Student: A phenylalanine on a helix of this bacterial phospholipid-binding protein faces our 74-residue minibinder.

The target is: MKARHLLPVLAAAITFPALSSPVMTLTSQDIQEGSRMAKHFVFNGFGCSGDNLSPQLSWNNAPKGTKSFAITAYDPDAPTGSGWWHWVALDIAADQHNVARGAAKQLKGVRELNNDYGFSGFGGACPPQGHGMHRYQFTVWALPFEKMEIPQGASNALVGFMLRANALEQATLTATYVNE

The starting binder is: SEAERLEARAQELLRQANEVFQRQRRRAAEAQAASGDPVAGFFAFLRSPQSKEGEKQLEDLRRQYREVLARKAQ

The two are predicted to dock like this:
């Protein structure tokens, strides 16, 4: 009979990785990071013949202290010296974590500023023909106040400056479009 | 009061930031008009010392504005 050796049970120390707070994330059924936008989200005008629909957006993991959200759509590649603000939606309730496709101008209790096309709500992509590919940054901003106060005469670029300074956290999806 | 002074400082920083944005828009437009090719003119502006100076001014203003916001929250 061979003697049975009792192997010592090595008690493995359970080490948990350092827990990080979940990062706020922005996802969409309509746009993917780094991908060209469908014509649904392209402007109808200035030589572009899109449907001018705002894309569906979902976000989660907002930080503690969030009292509202903002959504922006911003083209940093537009040749203006301050980009092109396609959408500036403010005062989204803290219990909202989704906007449907085409939700622009349909959002209850939300203040949608005039975009850089000059009207309230979303104006779709329409980069100048021959400029090459432009980026379209869809950003959700978690804010520590219920309503954002905007100075009289503020440009959308100034509103973006204020959002960056006030936000507890932001999450961005970057889509592209080229008008060949 | 301190609250009133912090609010006034915040508004002054925002006014200065808006002036920088407006100035950069004018400079970009001038570069495009001078070029005859708007794309080339815009990229010339982006590489210019004036464009880089404006970006640095906005970074400094945003830092100061964020500090004021933090003090107002205390």
């Amino acid at each position: 009979m061979k003697a049975r050796h009792l192997l010592p049970v090595l008690a493995a120390a359970i080490t948990f990785p350092a827990l990080s707070s979940p990062v706020m994330t922005l996802t969409s059924q309509d746009i993917q990071e780094g991908s060209r936008m469908a014509k649904h989200f392209v402007f109808n005008g200035f030589g572009c013949s899109g449907d001018n629909l705002s894309p569906q957006l979902s976000w989660n993991n907002a930080p503690k202290g969030t009292k509202s959200f903002a959504i922006t759509a911003y083209d940093p590649d537009a040749p203006t010296g301050s980009g092109w603000w396609h959408w500036v939606a403010l005062d989204i309730a803290a219990d909202q974590h989704n906007v449907a496709r085409g939700a622009a101008k349909q959002l209850k209790g939300v203040r949608e500023l005039n975009n850089d096309y000059g009207f309230s709500g979303f104006g779709g992509a329409c980069p100048p023909q021959g400029h090459g590919m432009h980026r379209y940054q869809f950003t959700v901003w978690a804010l520590p106040f219920e309503k954002m106060e905007i100075p009289q005469g503020a440009s959308n670029a100034l509103v973006g400056f204020m959002l960056r300074a006030n936000a507890l956290e932001q999450a961005t999806l970057t889509a592209t479009y080229v008008n060949e | 009061s301190e609250a009133e002074r912090l609010e006034a400082r915040a508004q002054e920083l925002l006014r200065q930031a808006n002036e920088v944005f407006q100035r950069q828009r004018r400079r970009a437009a001038e570069a495009q008009a001078a070029s005859g090719d708007p794309v080339a003119g815009f990229f010339a502006f982006l590489r210019s010392p004036q464009s880089k100076e404006g970006e640095k001014q906005l970074e400094d203003l945003r830092r100061q504005y964020r500090e004021v916001l933090a003090r107002k929250a205390q």

How do they meet?

Tutor: That residue is target Phe161, surrounded by binder helices 1 and 3. Helices 1 and 2 also reach a target loop running from Pro76 to Ser82. All structures and binding outcomes here are computed, with no measurement to confirm them. Each variant is compared with the reference, the best design so far.

Student: What does Arg25→Leu do to binding?

Tutor: It greatly impairs predicted binding. Arg25, on helix 1, hydrogen-bonds to target Ser82, whereas leucine only rests against Thr80. This loop probably needs a polar partner.

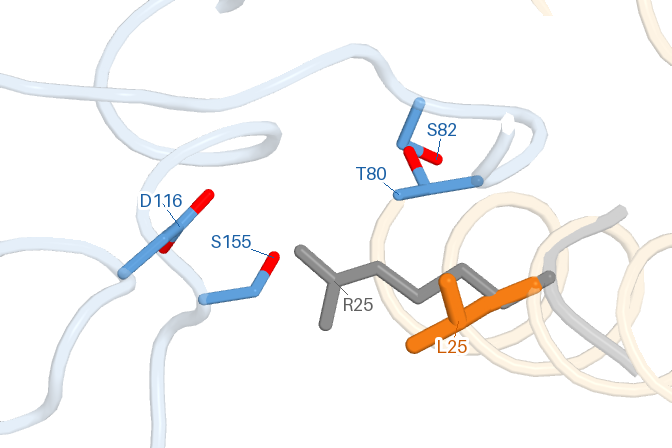
Arg25→Leu near target Thr80 and Ser82, with the old side chain gray, the new one orange and target residues blue. Each close-up shows one of several predicted models, with close polar atoms joined by dashes; the discussion ignores those that don't recur across predictions.

Student: Does Phe21→Trp reduce affinity?

Tutor: Yes, predicted affinity falls sharply. Phe21, on helix 1, lies against target Ala157, Leu158 and Phe161. Tryptophan keeps only Ala157 and reaches Ser82 instead, suggesting that its larger ring fits this hydrophobic patch poorly.

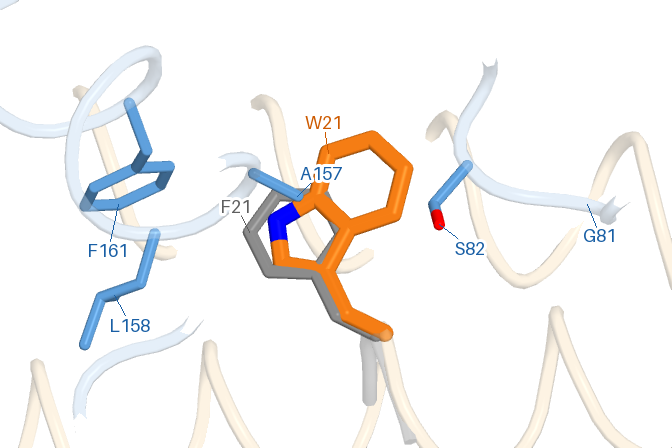
Phe21→Trp with target Ser82, Ala157, Leu158 and Phe161.

Student: Imagine a variant differing only by Leu14→Arg. How does its affinity compare?

Tutor: It is predicted to be far lower. Leu14, on helix 1, nestles among target Pro151, Phe161 and Met162. The variant cannot be placed reliably, so its contacts are unknown, but burying a charge there is probably costly.

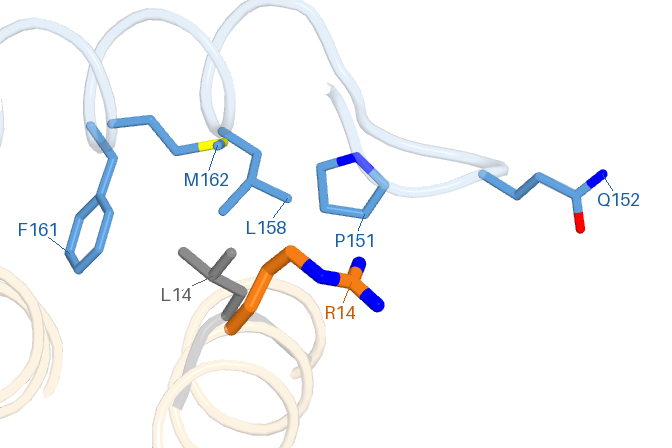
Leu14→Arg laid onto the reference pose, beside target Pro151, Phe161 and Met162.

Student: Would Ala17→Met help or hurt?

Tutor: Hurt, according to the prediction. Both side chains touch target Phe161 from helix 1, but with methionine, binder Phe21 and Leu58 lose that ring. The added bulk may crowd them out, outweighing new hydrogen bonds from binder Asn18 to the target backbone.

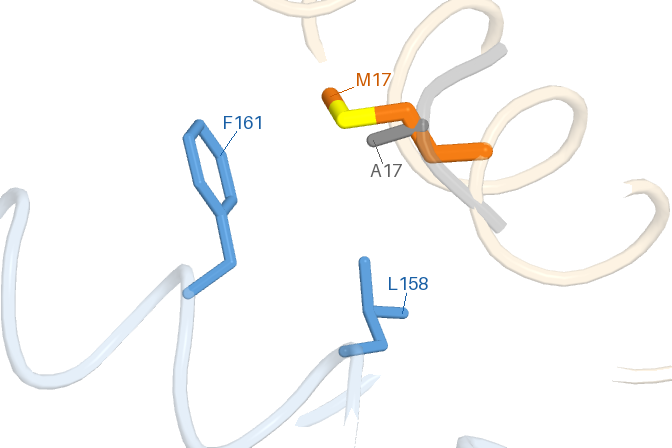
Ala17→Met beside target Leu158 and Phe161.

Student: Does Asn18→Gln/Phe21→Ser weaken or strengthen the grip?

Tutor: It weakens the modelled grip severely. In the reference, Asn18 on helix 1 hydrogen-bonds to target Ser155, while Phe21 covers the adjacent hydrophobic patch. No dependable pose emerges for the variant. Losing the ring is a plausible cause, but the two effects cannot be separated.

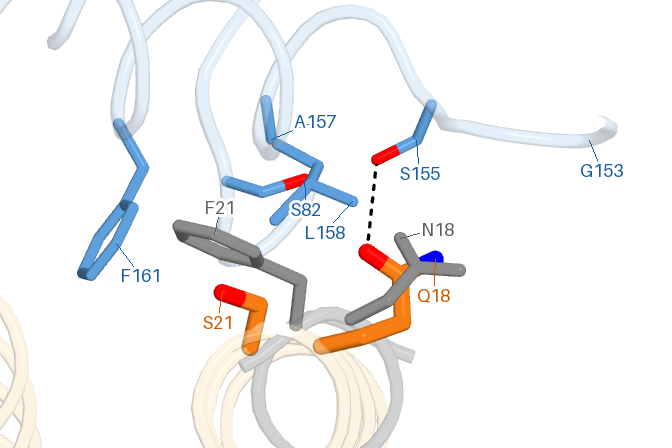
Asn18→Gln/Phe21→Ser with target Ser155, Ala157, Leu158 and Phe161.

Student: Explain what Tyr65→Leu does.

Tutor: It strongly impairs computed binding. Tyr65, on helix 3, spans target Phe161, Met162 and Ala165. Leucine misses Met162, and probably covers this helix face less fully than a broad ring.

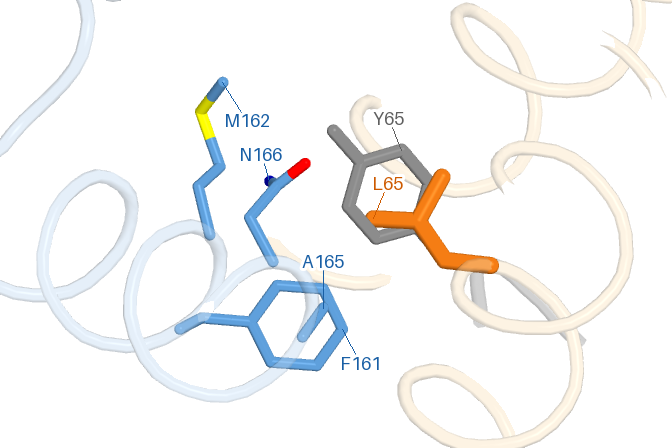
Tyr65→Leu against target Phe161, Met162 and Ala165.

Student: Does Leu46→Lys reduce affinity?

Tutor: No, it raises predicted affinity, and this variant becomes the reference. Neither side chain, on helix 2, touches the target consistently, so the contacts leave the gain unexplained.

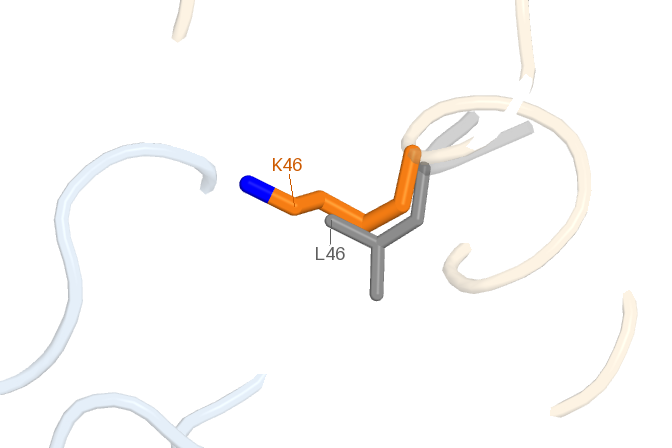
Leu46→Lys, with no target residue close enough to draw.

Student: Suppose only Phe42→Tyr is added. How does that compare?

Tutor: Expected affinity is comparable, so Phe42 stays. Either ring on helix 2 leans on target Pro79, and the hydroxyl gains no hydrogen bond to the target.

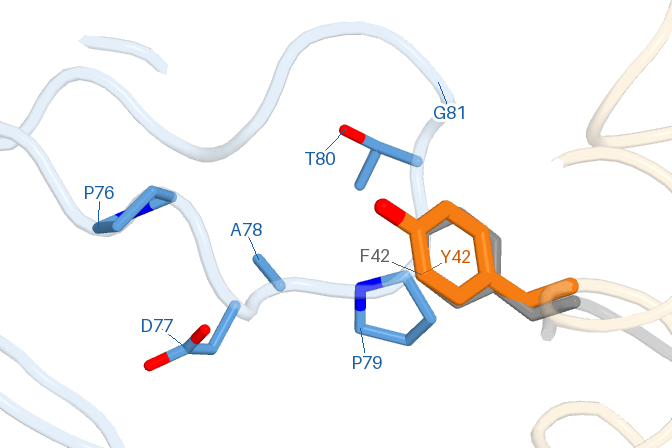
Phe42→Tyr beside the target loop around Pro79.

Student: Would Leu14→Ile/Arg66→Phe help or hurt?

Tutor: It is predicted to hurt badly. Isoleucine keeps target Leu158, Phe161 and Met162 but loses Pro151. On helix 3, Arg66 hydrogen-bonds to the backbone of target Arg164 and touches Ala165, whereas phenylalanine merely grazes Ala165. Binder Asn18 also loses a bond to target Ser155. Either change, or both, could be responsible.

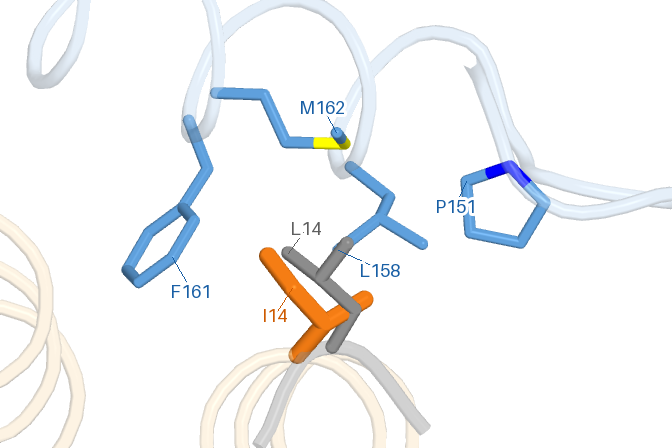
Leu14→Ile among target Pro151, Leu158, Phe161 and Met162.

Student: Does Phe42→Leu weaken or strengthen the grip?

Tutor: Neither: the computed grip is essentially unchanged, and the reference stands. Leucine still meets target Pro79, so that contact apparently needs no aromatic ring.

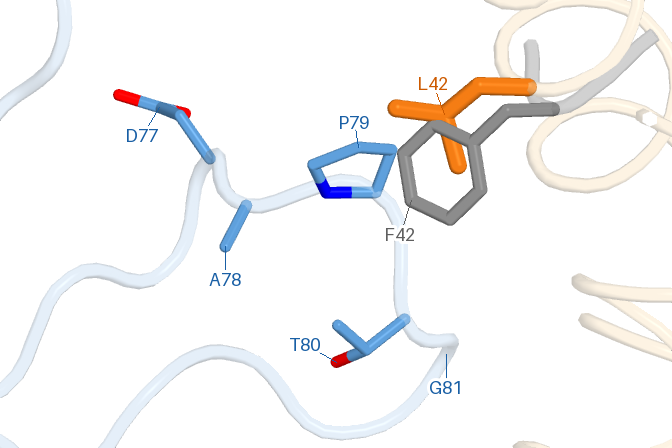
Phe42→Leu near target Ala78, Pro79 and Thr80.

Student: What does Asn18→Tyr do to binding?

Tutor: It impairs predicted binding. Asparagine's small amide hydrogen-bonds to the target's Ser155 side chain and the backbone of Gly153 and Ser155. Tyrosine keeps only the contact with Leu158, and the missing bonds probably explain the drop.

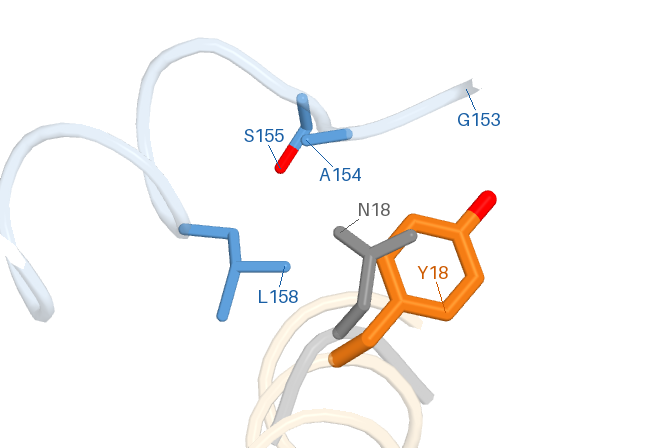
Asn18→Tyr with target Gly153, Ser155 and Leu158.

Student: Does Leu69→Tyr reduce affinity?

Tutor: Yes, by a large predicted margin. Leu69, on helix 3, sits against target Ala165 and Asn166. Tyrosine trades Ala165 for Phe145, perhaps because it is too long to settle in leucine's place.

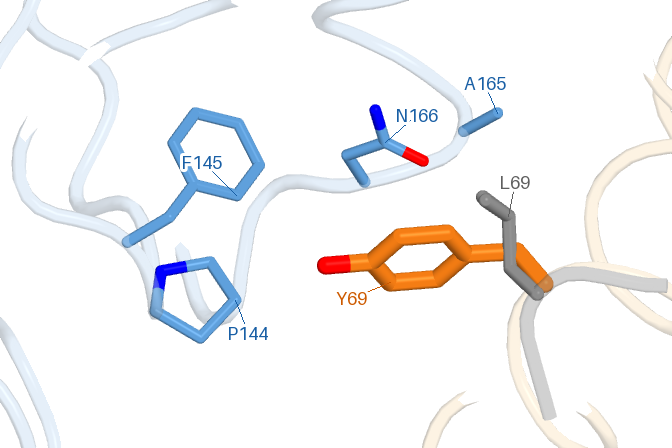
Leu69→Tyr near target Phe145, Ala165 and Asn166.

Student: Imagine the reference with just Arg25→Asp. How does its affinity compare?

Tutor: Predicted affinity is higher, so Asp25 joins Lys46 in the reference. Like arginine, aspartate hydrogen-bonds to target Ser82, but it also bonds to the backbone of Gly81 and Ser82. A short carboxylate suits backbone NH groups and may draw the loop closer: binder Gln24 now touches target Gly81, while binder Ala28 and Phe42 reach target Thr80.

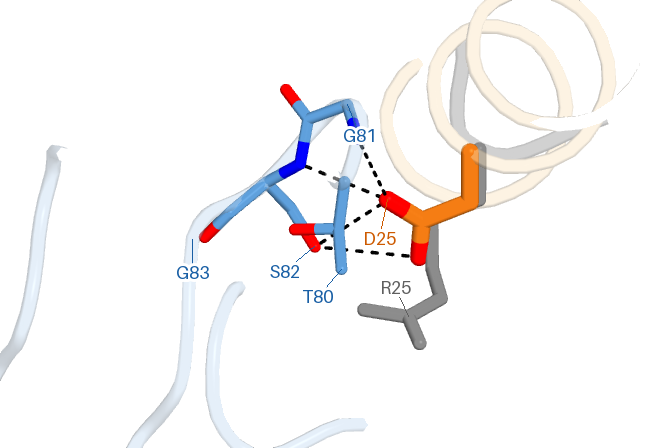
Arg25→Asp beside target Thr80, Gly81 and Ser82.

Student: Would Ala17→Leu/Leu69→Arg help or hurt?

Tutor: Hurt, in the model. Leu17 touches target Phe161 as alanine does, but binder Leu61 loses that contact, echoing the possible crowding by methionine. Arg69 swaps leucine's packing against target Ala165 and Asn166 for a hydrogen bond to Asn166. Neither change can be blamed alone.

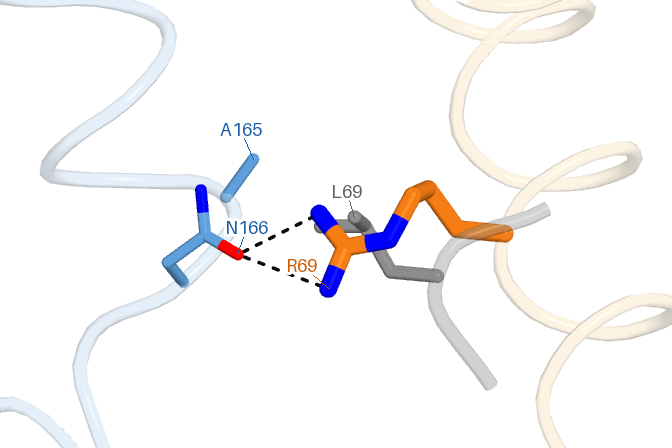
Leu69→Arg with target Ala165 and Asn166.

Student: Does Arg66→Lys loosen or tighten the grip?

Tutor: The predicted grip is about the same, so Arg66 stays. Both long, positive side chains lie against target Ala165, which either seems able to cover.

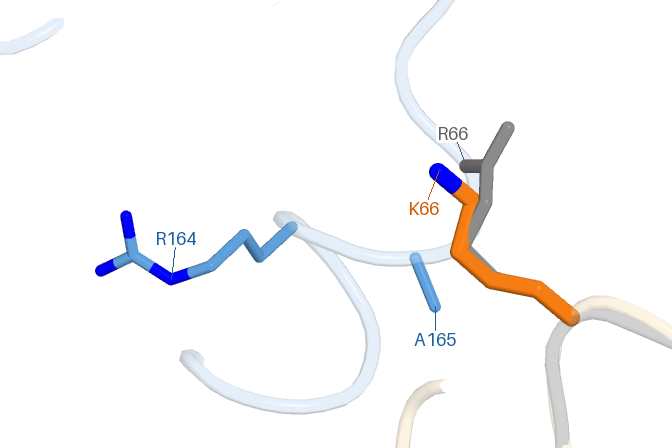
Arg66→Lys near target Arg164 and Ala165.

Student: Explain what Phe42→Gly/Phe43→Asp does.

Tutor: It enhances predicted binding, and both changes are kept. Phe42 contacts target Pro79 and Thr80, whereas glycine only brushes Pro79. Next along helix 2, Phe43 has no lasting target contact, but aspartate touches and hydrogen-bonds to target His131. Binder Val39 gains target Pro128, and Lys46 now bonds to the backbone of target Pro76 and Ala78, although binder Tyr65 loses target Met162. Removing the rings may let helix 2 approach more closely, but neither change earns the credit alone.

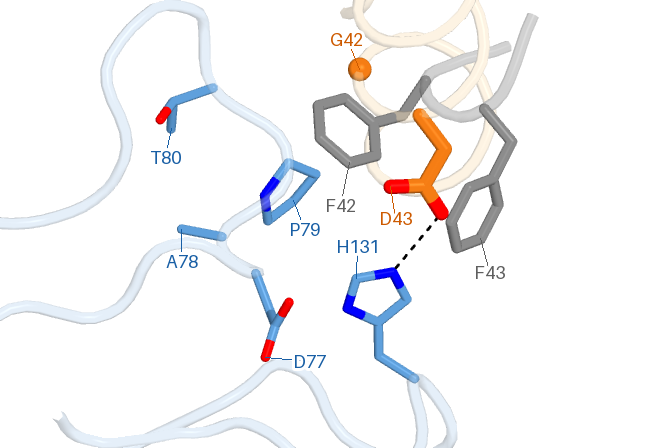
Phe42→Gly/Phe43→Asp with target Pro79, Thr80 and His131.

Student: Which design ranks best overall?

Tutor: The one carrying Arg25→Asp/Phe42→Gly/Phe43→Asp/Leu46→Lys, which is predicted to bind far better than the start, with a confidently modelled interface.

Its sequence is: SEAERLEARAQELLRQANEVFQRQDRRAAEAQAASGDPVAGGDAFKRSPQSKEGEKQLEDLRRQYREVLARKAQ

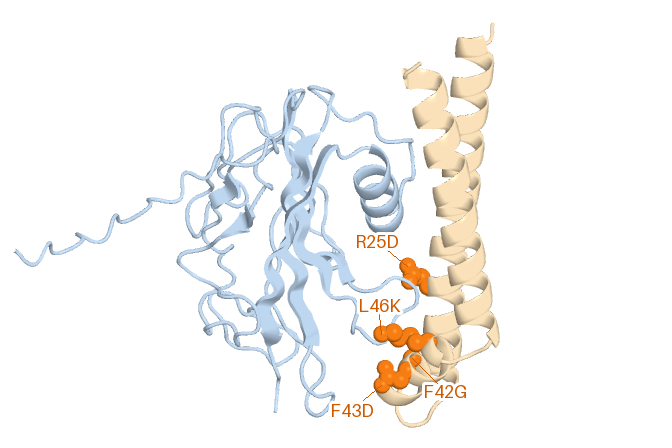
The final complex, with the target pale blue, the binder pale orange and side chains that differ from the start as orange spheres.

Student: What does this target want from a binder?

Tutor: The predictions favor a closely fitted hydrophobic surface around target Phe161 and its helix: binder Leu14, Phe21, Leu61, Tyr65 and Leu69, with a small alanine at 17. At the target's loops they favor hydrogen-bonding partners: binder Asn18 for Gly153 and Ser155, Asp25 for Gly81 and Ser82, and, alongside Gly42, Asp43 for His131 and Lys46 for the backbone of Pro76 and Ala78.

Binder position 42 tolerates several side chains, and 66 accepts lysine or arginine. The predictions argue against arginine at 14, extra bulk at 17, 21 or 69, trading the ring at 65 for leucine, and side chains at 18 or 25 that give up the hydrogen bonds to the loops.